Engineer: The target is TnpV, a bacterial protein.
Target sequence: MNRYGRQAETMWKQACPGRYAALEDPEAFFTGLGKLAMEMVLDLEVKIAGPDVPGEAYLEKVGRLNAARNQAEEVARAEILAPPETEEPDEEDEDPGDPGSNLLAWINRHEHQSSQEDELD
Starting binder, a nanobody: QVQLVESGGGLVQAGGSLRLSCAASGYTSDIRLTGWYRQAPGKERELVAGILIRSGITYYADSVKGRFTISRDNAKNTVYLQMNSLKPEDTAVYYCAAFDPSGDPGFYWGQGTQVTVSS

Structure prediction before any mutation:
Amino acid sequence: MNRYGRQAETMWKQACPGRYAALEDPEAFFTGLGKLAMEMVLDLEVKIAGPDVPGEAYLEKVGRLNAARNQAEEVARAEILAPPETEEPDEEDEDPGDPGSNLLAWINRHEHQSSQEDELD
Amino acid sequence: QVQLVESGGGLVQAGGSLRLSCAASGYTSDIRLTGWYRQAPGKERELVAGILIRSGITYYADSVKGRFTISRDNAKNTVYLQMNSLKPEDTAVYYCAAFDPSGDPGFYWGQGTQVTVSS
Repeated sequence: MNRYGRQAETMWKQACPGRYAALEDPEAFFTGLGKLAMEMVLDLEVKIAGPDVPGEAYLEKVGRLNAARNQAEEVARAEILAPPETEEPDEEDEDPGDPGSNLLAWINRHEHQSSQEDELD
Repeated sequence: QVQLVESGGGLVQAGGSLRLSCAASGYTSDIRLTGWYRQAPGKERELVAGILIRSGITYYADSVKGRFTISRDNAKNTVYLQMNSLKPEDTAVYYCAAFDPSGDPGFYWGQGTQVTVSS
């Protein structure tokens, strides 16, 4: 598992432990996700960096290449590695001691998702 | 349950063009990526092109840059792969793919469509 896969696994464990626990094979899942992220970053950094700039100084080029990689990594983190935003009913058996907030969050998500699905397809 | 259905494959002469289509259904609003992979006989499945749903950013394998174009019709939930200047090396089964982390199992594949490029 590469660093992107381990980063994603850490984020999922923290943000959605119930969804994480439901994965059949976390090792295979995050290994695959990490490979996808690496391929994306390698491609996007070249695309974002663009062609050589005529007359560009060494430090300017280094800065542009570093910025391109950072932007590519941010894209991969936000779009691919980030934990799920749309949740099924919260099955986190570890009720966090504020029962009203967990139940209310579940009801609100369920209602909002039903409304969206009614308008799509 | 995410369902992906590919179409548009076939036999074409080198230098020719094909357009693949993938109709998608059953994904959540958390869908992150749709795209294309391909697998030639005896080889591992490899990325061809993808679209990040939120940003619309596209990415491509080096072997297809400048020749292939991925696009998406949000109204029809359909992703396209326009393949130009086809080479015999492009011969493979092409799979539509999607990633929806709210789905189960999260990664989804179509049944594949054969593309054969004759010299």

Analyst: The structures are computed, not measured, and so is every statement about binding: each is a prediction resting on how a model rates the interface.

Engineer: Trial 1 takes that starting binder as the baseline, counting positions straight along the chain. It makes two mutations in the second binding loop, CDR2: isoleucine 53 to valine and serine 55 to threonine. Ile53 has no steady contact with the target, while Ser55 hydrogen-bonds to the target's Glu79. After both, how well does this binder bind?

Analyst: Probably less well than before, so the baseline stays. Val53 still finds no steady partner, and Thr55 only grazes Glu79. The binder's Arg54 gains a salt bridge to Glu79, and Ser102 now touches Pro84. Losing the Ser55 hydrogen bond may be the cost, but the pair can't be separated.

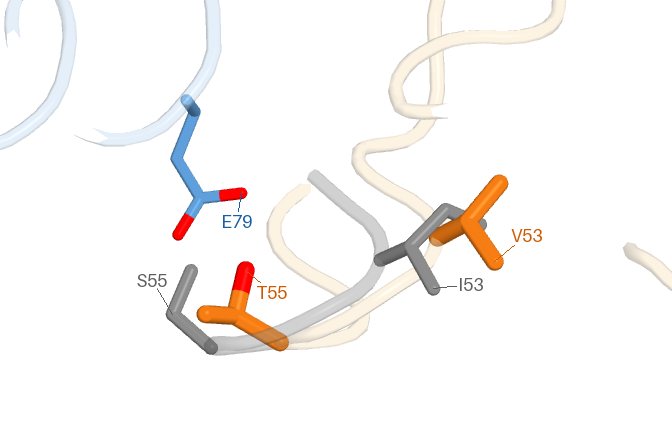
Serine 55 to threonine and isoleucine 53 to valine near the target's Glu79; old side chains are gray, new ones orange and target residues blue. Throughout, dashed lines are the polar contacts of just the one model drawn; the description keeps to bonds found in a majority of the models.

Engineer: Trial 2 is leucine 52 to isoleucine, also in CDR2. Leu52 packs against Met40, Glu79 and Ile80 of the target. What would you expect if this binder were tested against the target?

Analyst: Expect weaker binding, likely. Ile52 keeps Met40 and Glu79 but loses Ile80, and the binder's Arg54 swaps its salt bridge from Glu85 to Glu79. The two side chains are equally greasy but differently shaped, so a poorer fit against Ile80 is a reasonable inference. The baseline is unchanged.

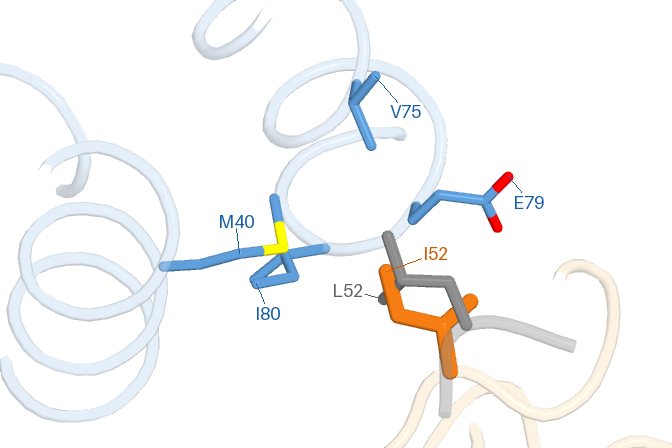
Leucine 52 to isoleucine, with the target's Met40, Val75, Glu79 and Ile80.

Engineer: Trial 3 moves to the third loop, CDR3, with proline 101 to tryptophan. Pro101 sits against the target's Trp12 and Pro84. Summarise the binding consequence.

Analyst: Much reduced binding, by prediction, and the baseline stays. Trp101 touches Trp12, Phe29 and Pro84, and its backbone hydrogen-bonds to the target's Arg19. But the pose shifts, and the binder's Phe107 loses Phe29 and Leu33. The bulky ring may be displacing Phe107, so a gain at one position is paid for at another.

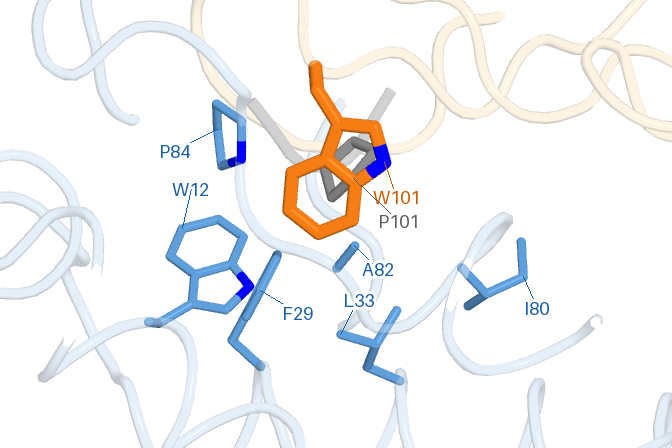
Proline 101 to tryptophan, with the target's Trp12, Phe29, Leu33, Ile80, Ala82 and Pro84.

Engineer: Trial 4 is glycine 103 to arginine, in the same loop. Gly103 just brushes the target's Arg19. If this variant were made, would it lose grip on the target?

Analyst: No, its grip would tighten, according to the prediction. The pose shifts, Arg103 forms a hydrogen bond to Arg19 through its backbone, and the binder's Leu33 gives up Ile80. The new side chain itself has no target residue close by. An added positive charge may suit this strongly acidic target at a distance, though the contacts don't settle it. Arg103 joins the baseline.

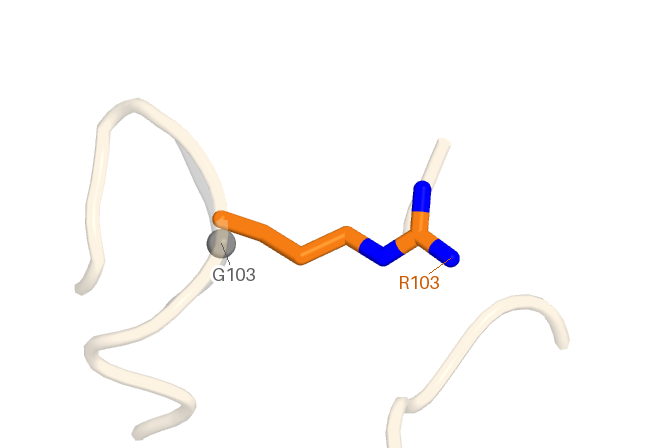
Glycine 103 to arginine, where no target residue is close enough to be drawn.

Engineer: Trial 5, on the Arg103 baseline, is proline 101 to valine. Pro101 packs against the target's Trp12 and Pro84, and its backbone now hydrogen-bonds to Arg19. Any binding penalty?

Analyst: Yes, a large one is predicted, and the baseline stays. Val101 still covers Trp12 and Pro84 but loses the backbone bond. As the pose shifts, Pro105 picks up Trp12, Leu23 and Phe29, while the binder's Tyr59 loses Glu39 and Phe107 loses Phe29. Disturbing those two aromatic residues is the likelier cost.

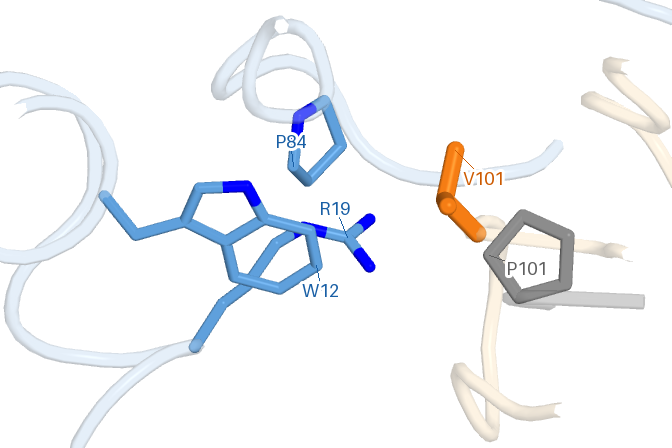
Proline 101 to valine, with the target's Trp12, Arg19 and Pro84.

Engineer: Trial 6 pairs tyrosine 59 to aspartate, at the end of CDR2, with proline 101 to phenylalanine. Tyr59 packs against the target's Glu39, Met40 and Asp43; Pro101 has the contacts just described for the baseline. How well does this double mutant bind?

Analyst: Probably far less well than before, so neither mutation is kept. The model gives no pose reliable enough to describe new contacts. Asp59 would put a negative charge beside Glu39 and Asp43, which should repel it, but Phe101's share is unknown.

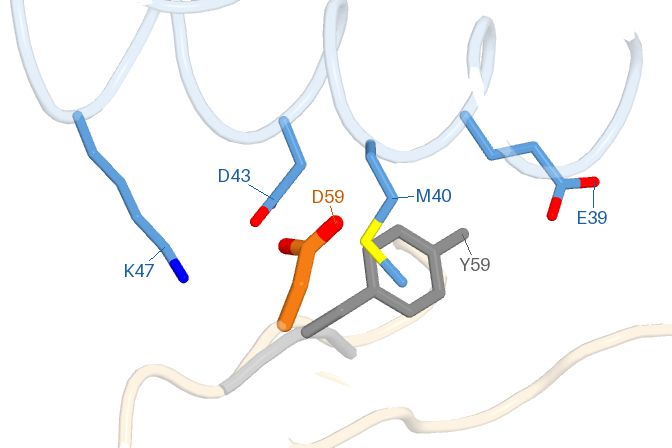
Tyrosine 59 to aspartate, with the target's Glu39, Met40, Asp43 and Lys47.

Engineer: Trial 7 is serine 29 to glycine, in the first loop, CDR1. Ser29 has no steady contact with the target. What would you expect against the target?

Analyst: Expect weaker binding, probably. Gly29 only skims Asp90. The pose shifts, bringing the binder's Pro105 onto Trp12 and Leu23 and Phe107 onto Leu36. Those are gains on paper, so the contacts don't explain the decline. Ser29 stays in the baseline.

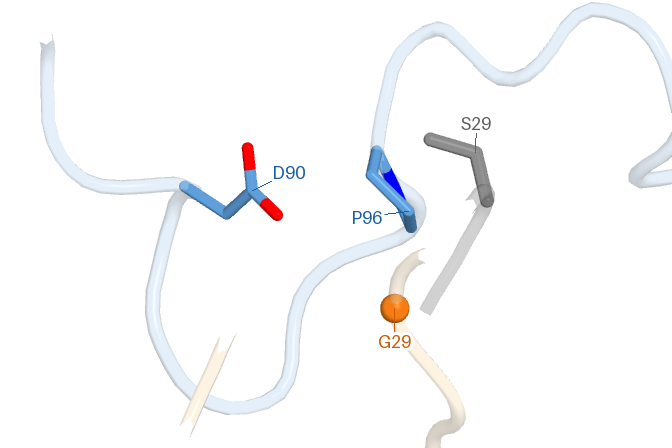
Serine 29 to glycine, with the target's Asp90 and Pro96.

Engineer: Trial 8 combines arginine 32 to lysine in CDR1 with phenylalanine 107 to tyrosine in CDR3. Arg32 packs on the target's Glu79, and its side chain hydrogen-bonds to the backbone of Ala82 and Pro83. Phe107 packs on Phe29 and Leu33. What is the binding consequence?

Analyst: Reduced binding, as predicted, with the baseline unchanged. The pose is a different one. Lys32 keeps only a faint touch on Glu79, whereas Tyr107 packs on Leu23 and Phe29 and its side chain hydrogen-bonds to the backbone of Glu24 and Asp25. Losing Arg32's hydrogen bonds may outweigh what Tyr107 gains, but the two weren't tried apart.

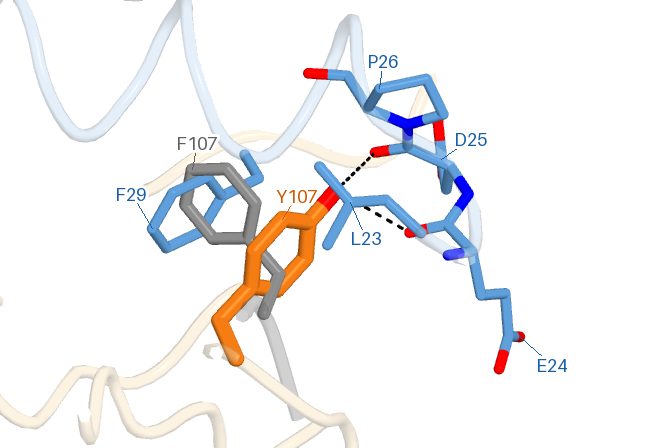
Phenylalanine 107 to tyrosine, with the target's Leu23, Glu24, Asp25, Pro26 and Phe29.

Engineer: Trial 9 is phenylalanine 99 to tyrosine, in CDR3. Phe99 lies against the target's Phe29, Leu33 and Ile80. Would this variant lose grip?

Analyst: No, its predicted grip stays about the same, so the baseline stands. The pose shifts and Tyr99 drops Ile80 but holds Phe29 and Leu33. Keeping an aromatic ring there is probably why little changes.

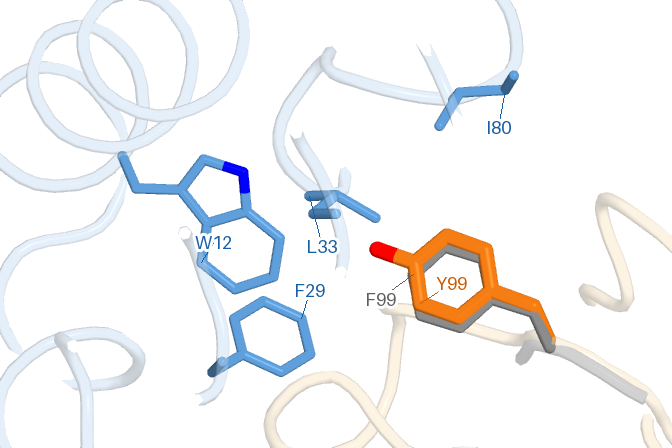
Phenylalanine 99 to tyrosine, with the target's Trp12, Phe29, Leu33 and Ile80.

Engineer: Trial 10 returns to CDR2 with serine 55 to tyrosine. Ser55 hydrogen-bonds to the target's Glu79. Any binding penalty?

Analyst: Yes, a heavy one in the predictions, and Ser55 is retained. Tyr55 packs on Glu79 instead of hydrogen-bonding to it. The pose shifts, the binder's Leu52 loses Ile80, and Arg32's side chain gains a hydrogen bond to the backbone of Ala78. The ring is probably too large for a spot that suits a small polar residue.

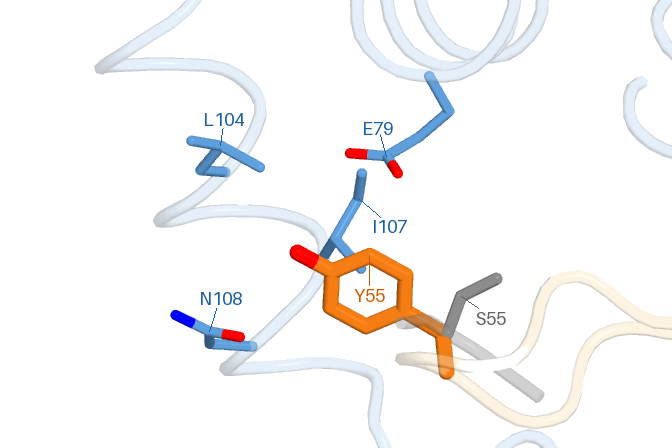
Serine 55 to tyrosine, with the target's Glu79, Leu104, Ile107 and Asn108.

Engineer: Trial 11 is aspartate 30 to tyrosine, in CDR1. Asp30 has only slight contact with the target's Pro84 and Glu85. How well does the mutant bind?

Analyst: Probably less well than before, leaving the baseline as it was. Tyr30 packs on the target's Arg109, but the pose shifts, Arg32 comes off Glu79 and Phe107 comes off Leu33. The larger side chain may be pulling its neighbours out of place.

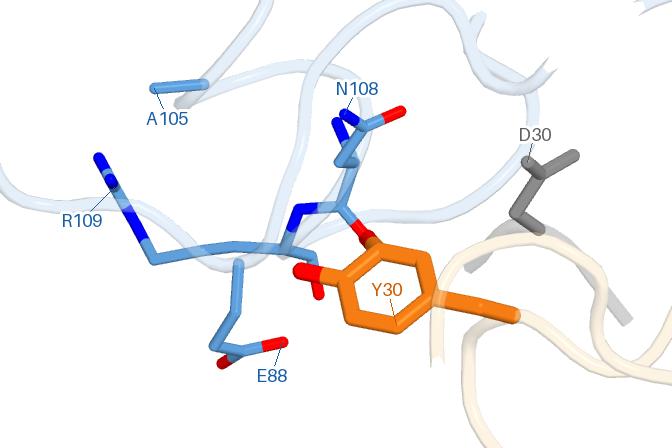
Aspartate 30 to tyrosine, with the target's Glu88, Ala105, Asn108 and Arg109.

Engineer: Trial 12 has two CDR1 mutations, aspartate 30 to serine and leucine 33 to phenylalanine. Asp30 is as before, and Leu33 packs on the target's Leu36. What would you expect?

Analyst: Expect stronger binding, probably. Ser30 has no steady contact, and Phe33 still packs on Leu36. With the shifted pose, the binder's Leu47 reaches Glu39 and Phe107 reaches Gly32, while Arg32 loses Glu79 and Phe99 loses Ile80. Removing a negative charge near Glu85 may help, as may a larger greasy side chain at 33, but the trial can't divide the credit. Ser30 and Phe33 join Arg103 in the baseline.

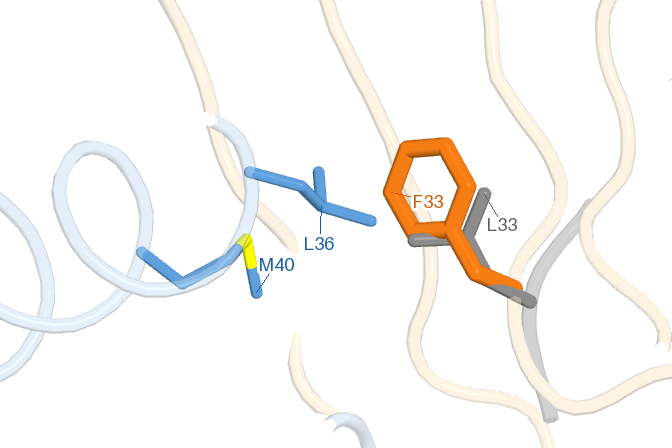
Leucine 33 to phenylalanine, with the target's Leu36 and Met40.

Engineer: Trial 13, on that baseline, pairs arginine 54 to histidine in CDR2 with phenylalanine 99 to tryptophan in CDR3. Arg54 packs on the target's Glu79, Phe99 on Phe29 and Leu33. What is the binding consequence?

Analyst: Reduced binding, the model predicts, so the baseline holds. His54 still packs on Glu79. Trp99 covers Trp12, Phe29 and Leu33, and its side chain hydrogen-bonds to the backbone of Ile80. The pose shifts, Ser102's backbone bonds to Arg19, and Pro105 meets Trp12 and Phe29. The contacts look richer, so they don't explain the drop.

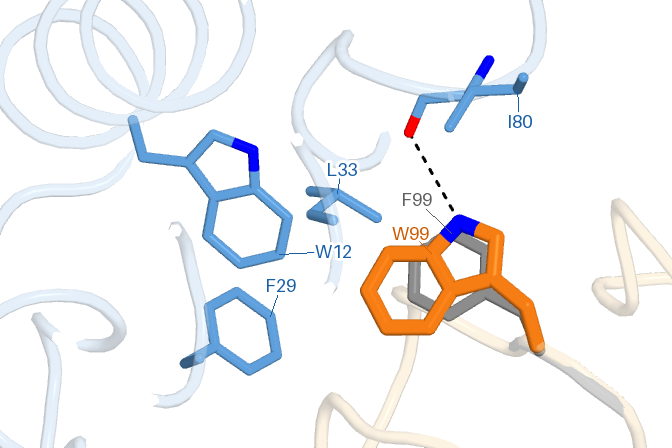
Phenylalanine 99 to tryptophan, with the target's Trp12, Phe29, Leu33 and Ile80.

Engineer: Trial 14 is tyrosine 59 to leucine. Tyr59 packs on the target's Glu39, Met40 and Asp43. Would this variant lose grip?

Analyst: Yes, its grip would loosen badly, by prediction, and Tyr59 stays. Leu59 keeps Met40 and Asp43 but loses Glu39. In the shifted pose the binder's Phe33 gains Ile80 and its Glu44 forms a salt bridge with the target's Lys35, but Arg32 loses Ala82 and Ser55 loses a backbone hydrogen bond to Glu79. Leucine lacks tyrosine's ring and hydroxyl, which probably matters beside these mixed greasy and acidic residues.

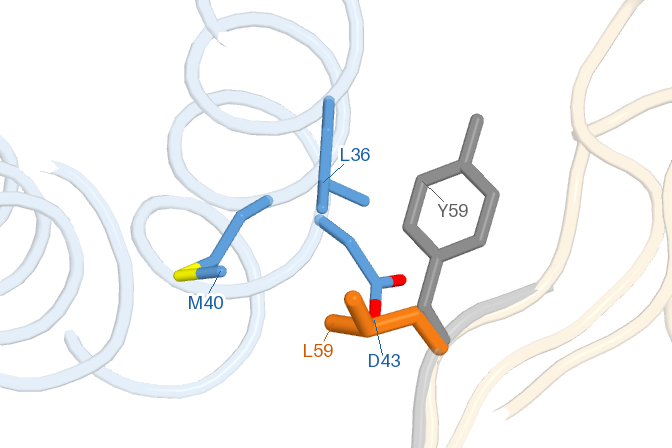
Tyrosine 59 to leucine, with the target's Leu36, Met40 and Asp43.

Engineer: Trial 15 tries proline 101 to valine again, now on the newer baseline. Pro101 still packs on the target's Trp12 and Pro84, with its backbone bonded to Arg19. Any binding penalty?

Analyst: None predicted, and no bonus either, so the baseline is kept. Val101 holds the backbone bond but not the packing. Arg32 loses Ala82 and Arg103 its backbone bond to Arg19, while Ser102 gains one and Pro105 moves onto Trp12 and Phe29. Those gains may balance the losses. The same mutation looked far worse in trial 5, so its effect depends on the surrounding design.

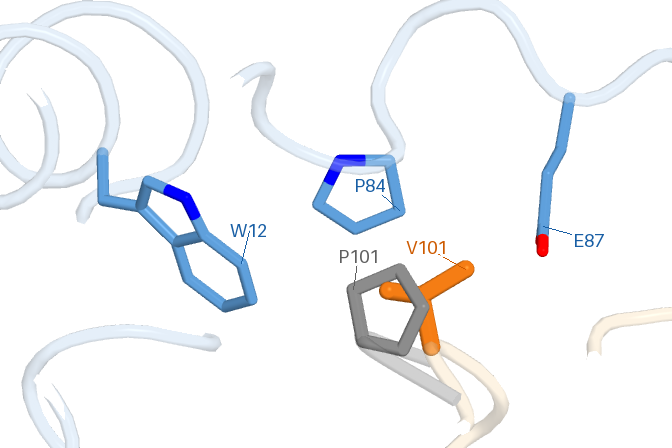
Proline 101 to valine, with the target's Trp12, Pro84 and Glu87.

Engineer: Trial 16 joins proline 101 to tryptophan with phenylalanine 107 to histidine. Pro101's contacts are unchanged, and Phe107 packs on the target's Gly32 and Leu33. How well does this one bind?

Analyst: Probably less well than before; the baseline stays. The pose is different. Trp101 spreads over Trp12, Phe29, Leu33, Ile80 and Pro84, and its side chain hydrogen-bonds to the backbone of Ala82. His107 touches Phe29 and Gly32 but not Leu33. Histidine is more polar than phenylalanine and may suit this greasy patch poorly, though Trp101 could equally be responsible.

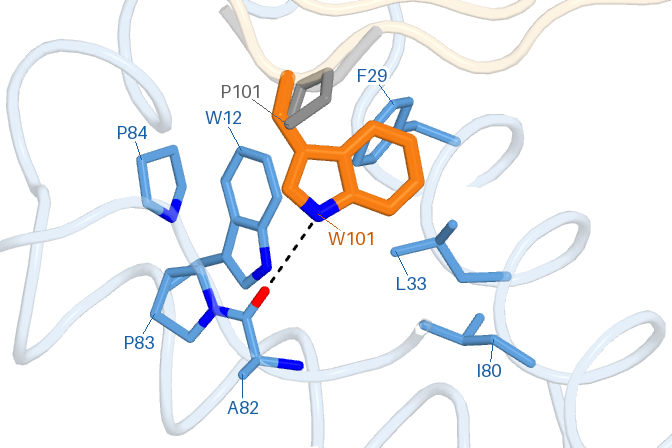
Proline 101 to tryptophan, with the target's Trp12, Phe29, Leu33, Ile80, Ala82, Pro83 and Pro84.

Engineer: Trial 17 is arginine 54 to histidine alone. Arg54 packs on the target's Glu79. What would you expect?

Analyst: Expect roughly unchanged binding, so Arg54 remains. The pose shifts, but His54 also packs on Glu79, which probably explains the small effect. It also turns suspicion for trial 13 towards Trp99, or towards the combination.

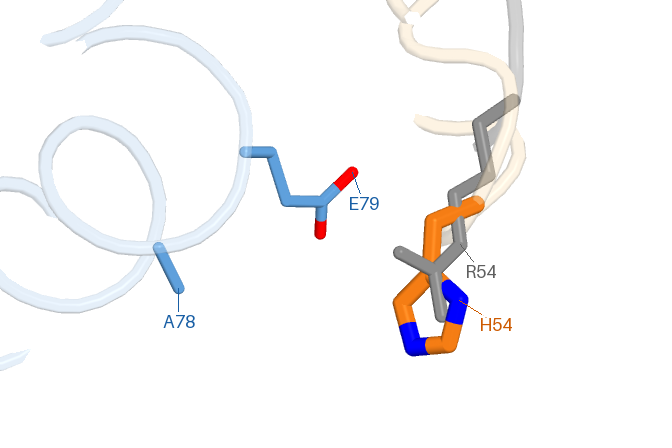
Arginine 54 to histidine, with the target's Ala78 and Glu79.

Engineer: Trial 18 is proline 101 to isoleucine. Pro101 has the same contacts as in trial 16. What is the binding consequence?

Analyst: Essentially unaltered binding, in the model's view, and the baseline stands. Ile101 still packs on Trp12 and Pro84 but loses the backbone bond to Arg19. Arg103 loses its own, and Arg32 loses Ala82. Ser102's backbone now bonds to Arg19, and Pro105 reaches Trp12 and Leu23. A compact greasy side chain seems enough here.

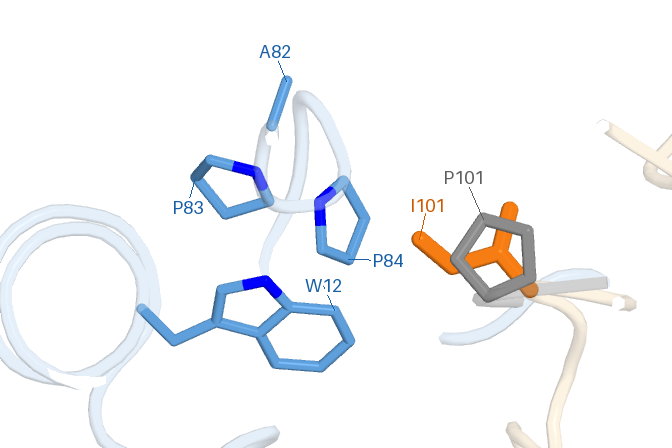
Proline 101 to isoleucine, with the target's Trp12, Ala82, Pro83 and Pro84.

Engineer: Which design stands as the overall best?

Analyst: The one carrying Ser30, Phe33 and Arg103, predicted to bind better than the start.
Final sequence: QVQLVESGGGLVQAGGSLRLSCAASGYTSSIRFTGWYRQAPGKERELVAGILIRSGITYYADSVKGRFTISRDNAKNTVYLQMNSLKPEDTAVYYCAAFDPSRDPGFYWGQGTQVTVSS

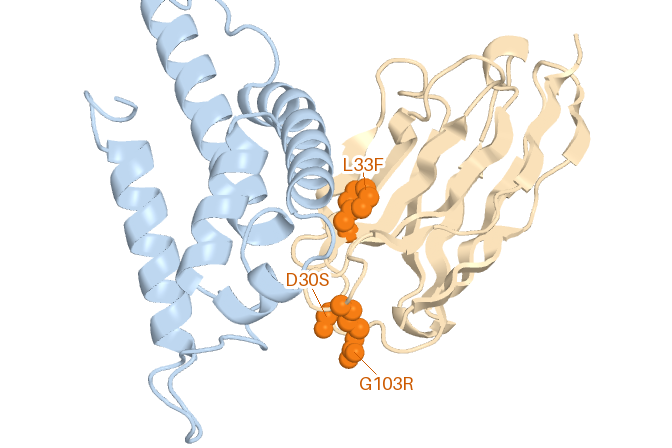
The whole final complex, target pale blue and binder pale orange, with the side chains that differ from the start as orange spheres.

Engineer: What does this target want from a binder?

Analyst: The predictions favor greasy and aromatic side chains over the patch formed by Trp12, Phe29, Leu33, Leu36, Met40 and Ile80, with polar or positive groups at its acidic edge.

Tyr59 is the clearest anchor: leucine alone costs a great deal, and aspartate fails in a pair. Leu52 is favored over isoleucine. Position 55 wants a small hydrogen-bonding residue; tyrosine is far too big, and threonine is doubtful because it was tried only with another mutation. Position 99 wants an aromatic ring. Tyrosine serves about as well as phenylalanine, while tryptophan is suspect but not isolated.

Position 101 favors something compact. Proline is safe, isoleucine is neutral in the final design, valine depends on the background, and tryptophan is best avoided. Arg32 and Phe107 are worth keeping, though their replacements were tested only in pairs. At 54, arginine and histidine look interchangeable.

Arginine at 103 is favored, for reasons the contacts leave open. Serine at 30 with phenylalanine at 33 is favored as a pair, and tyrosine at 30 is not. Ser29 is better left alone, even without a steady contact. Above all, avoid judging a mutation by its own new contacts: bulky residues here often gain some while the pose shifts and neighbours lose theirs.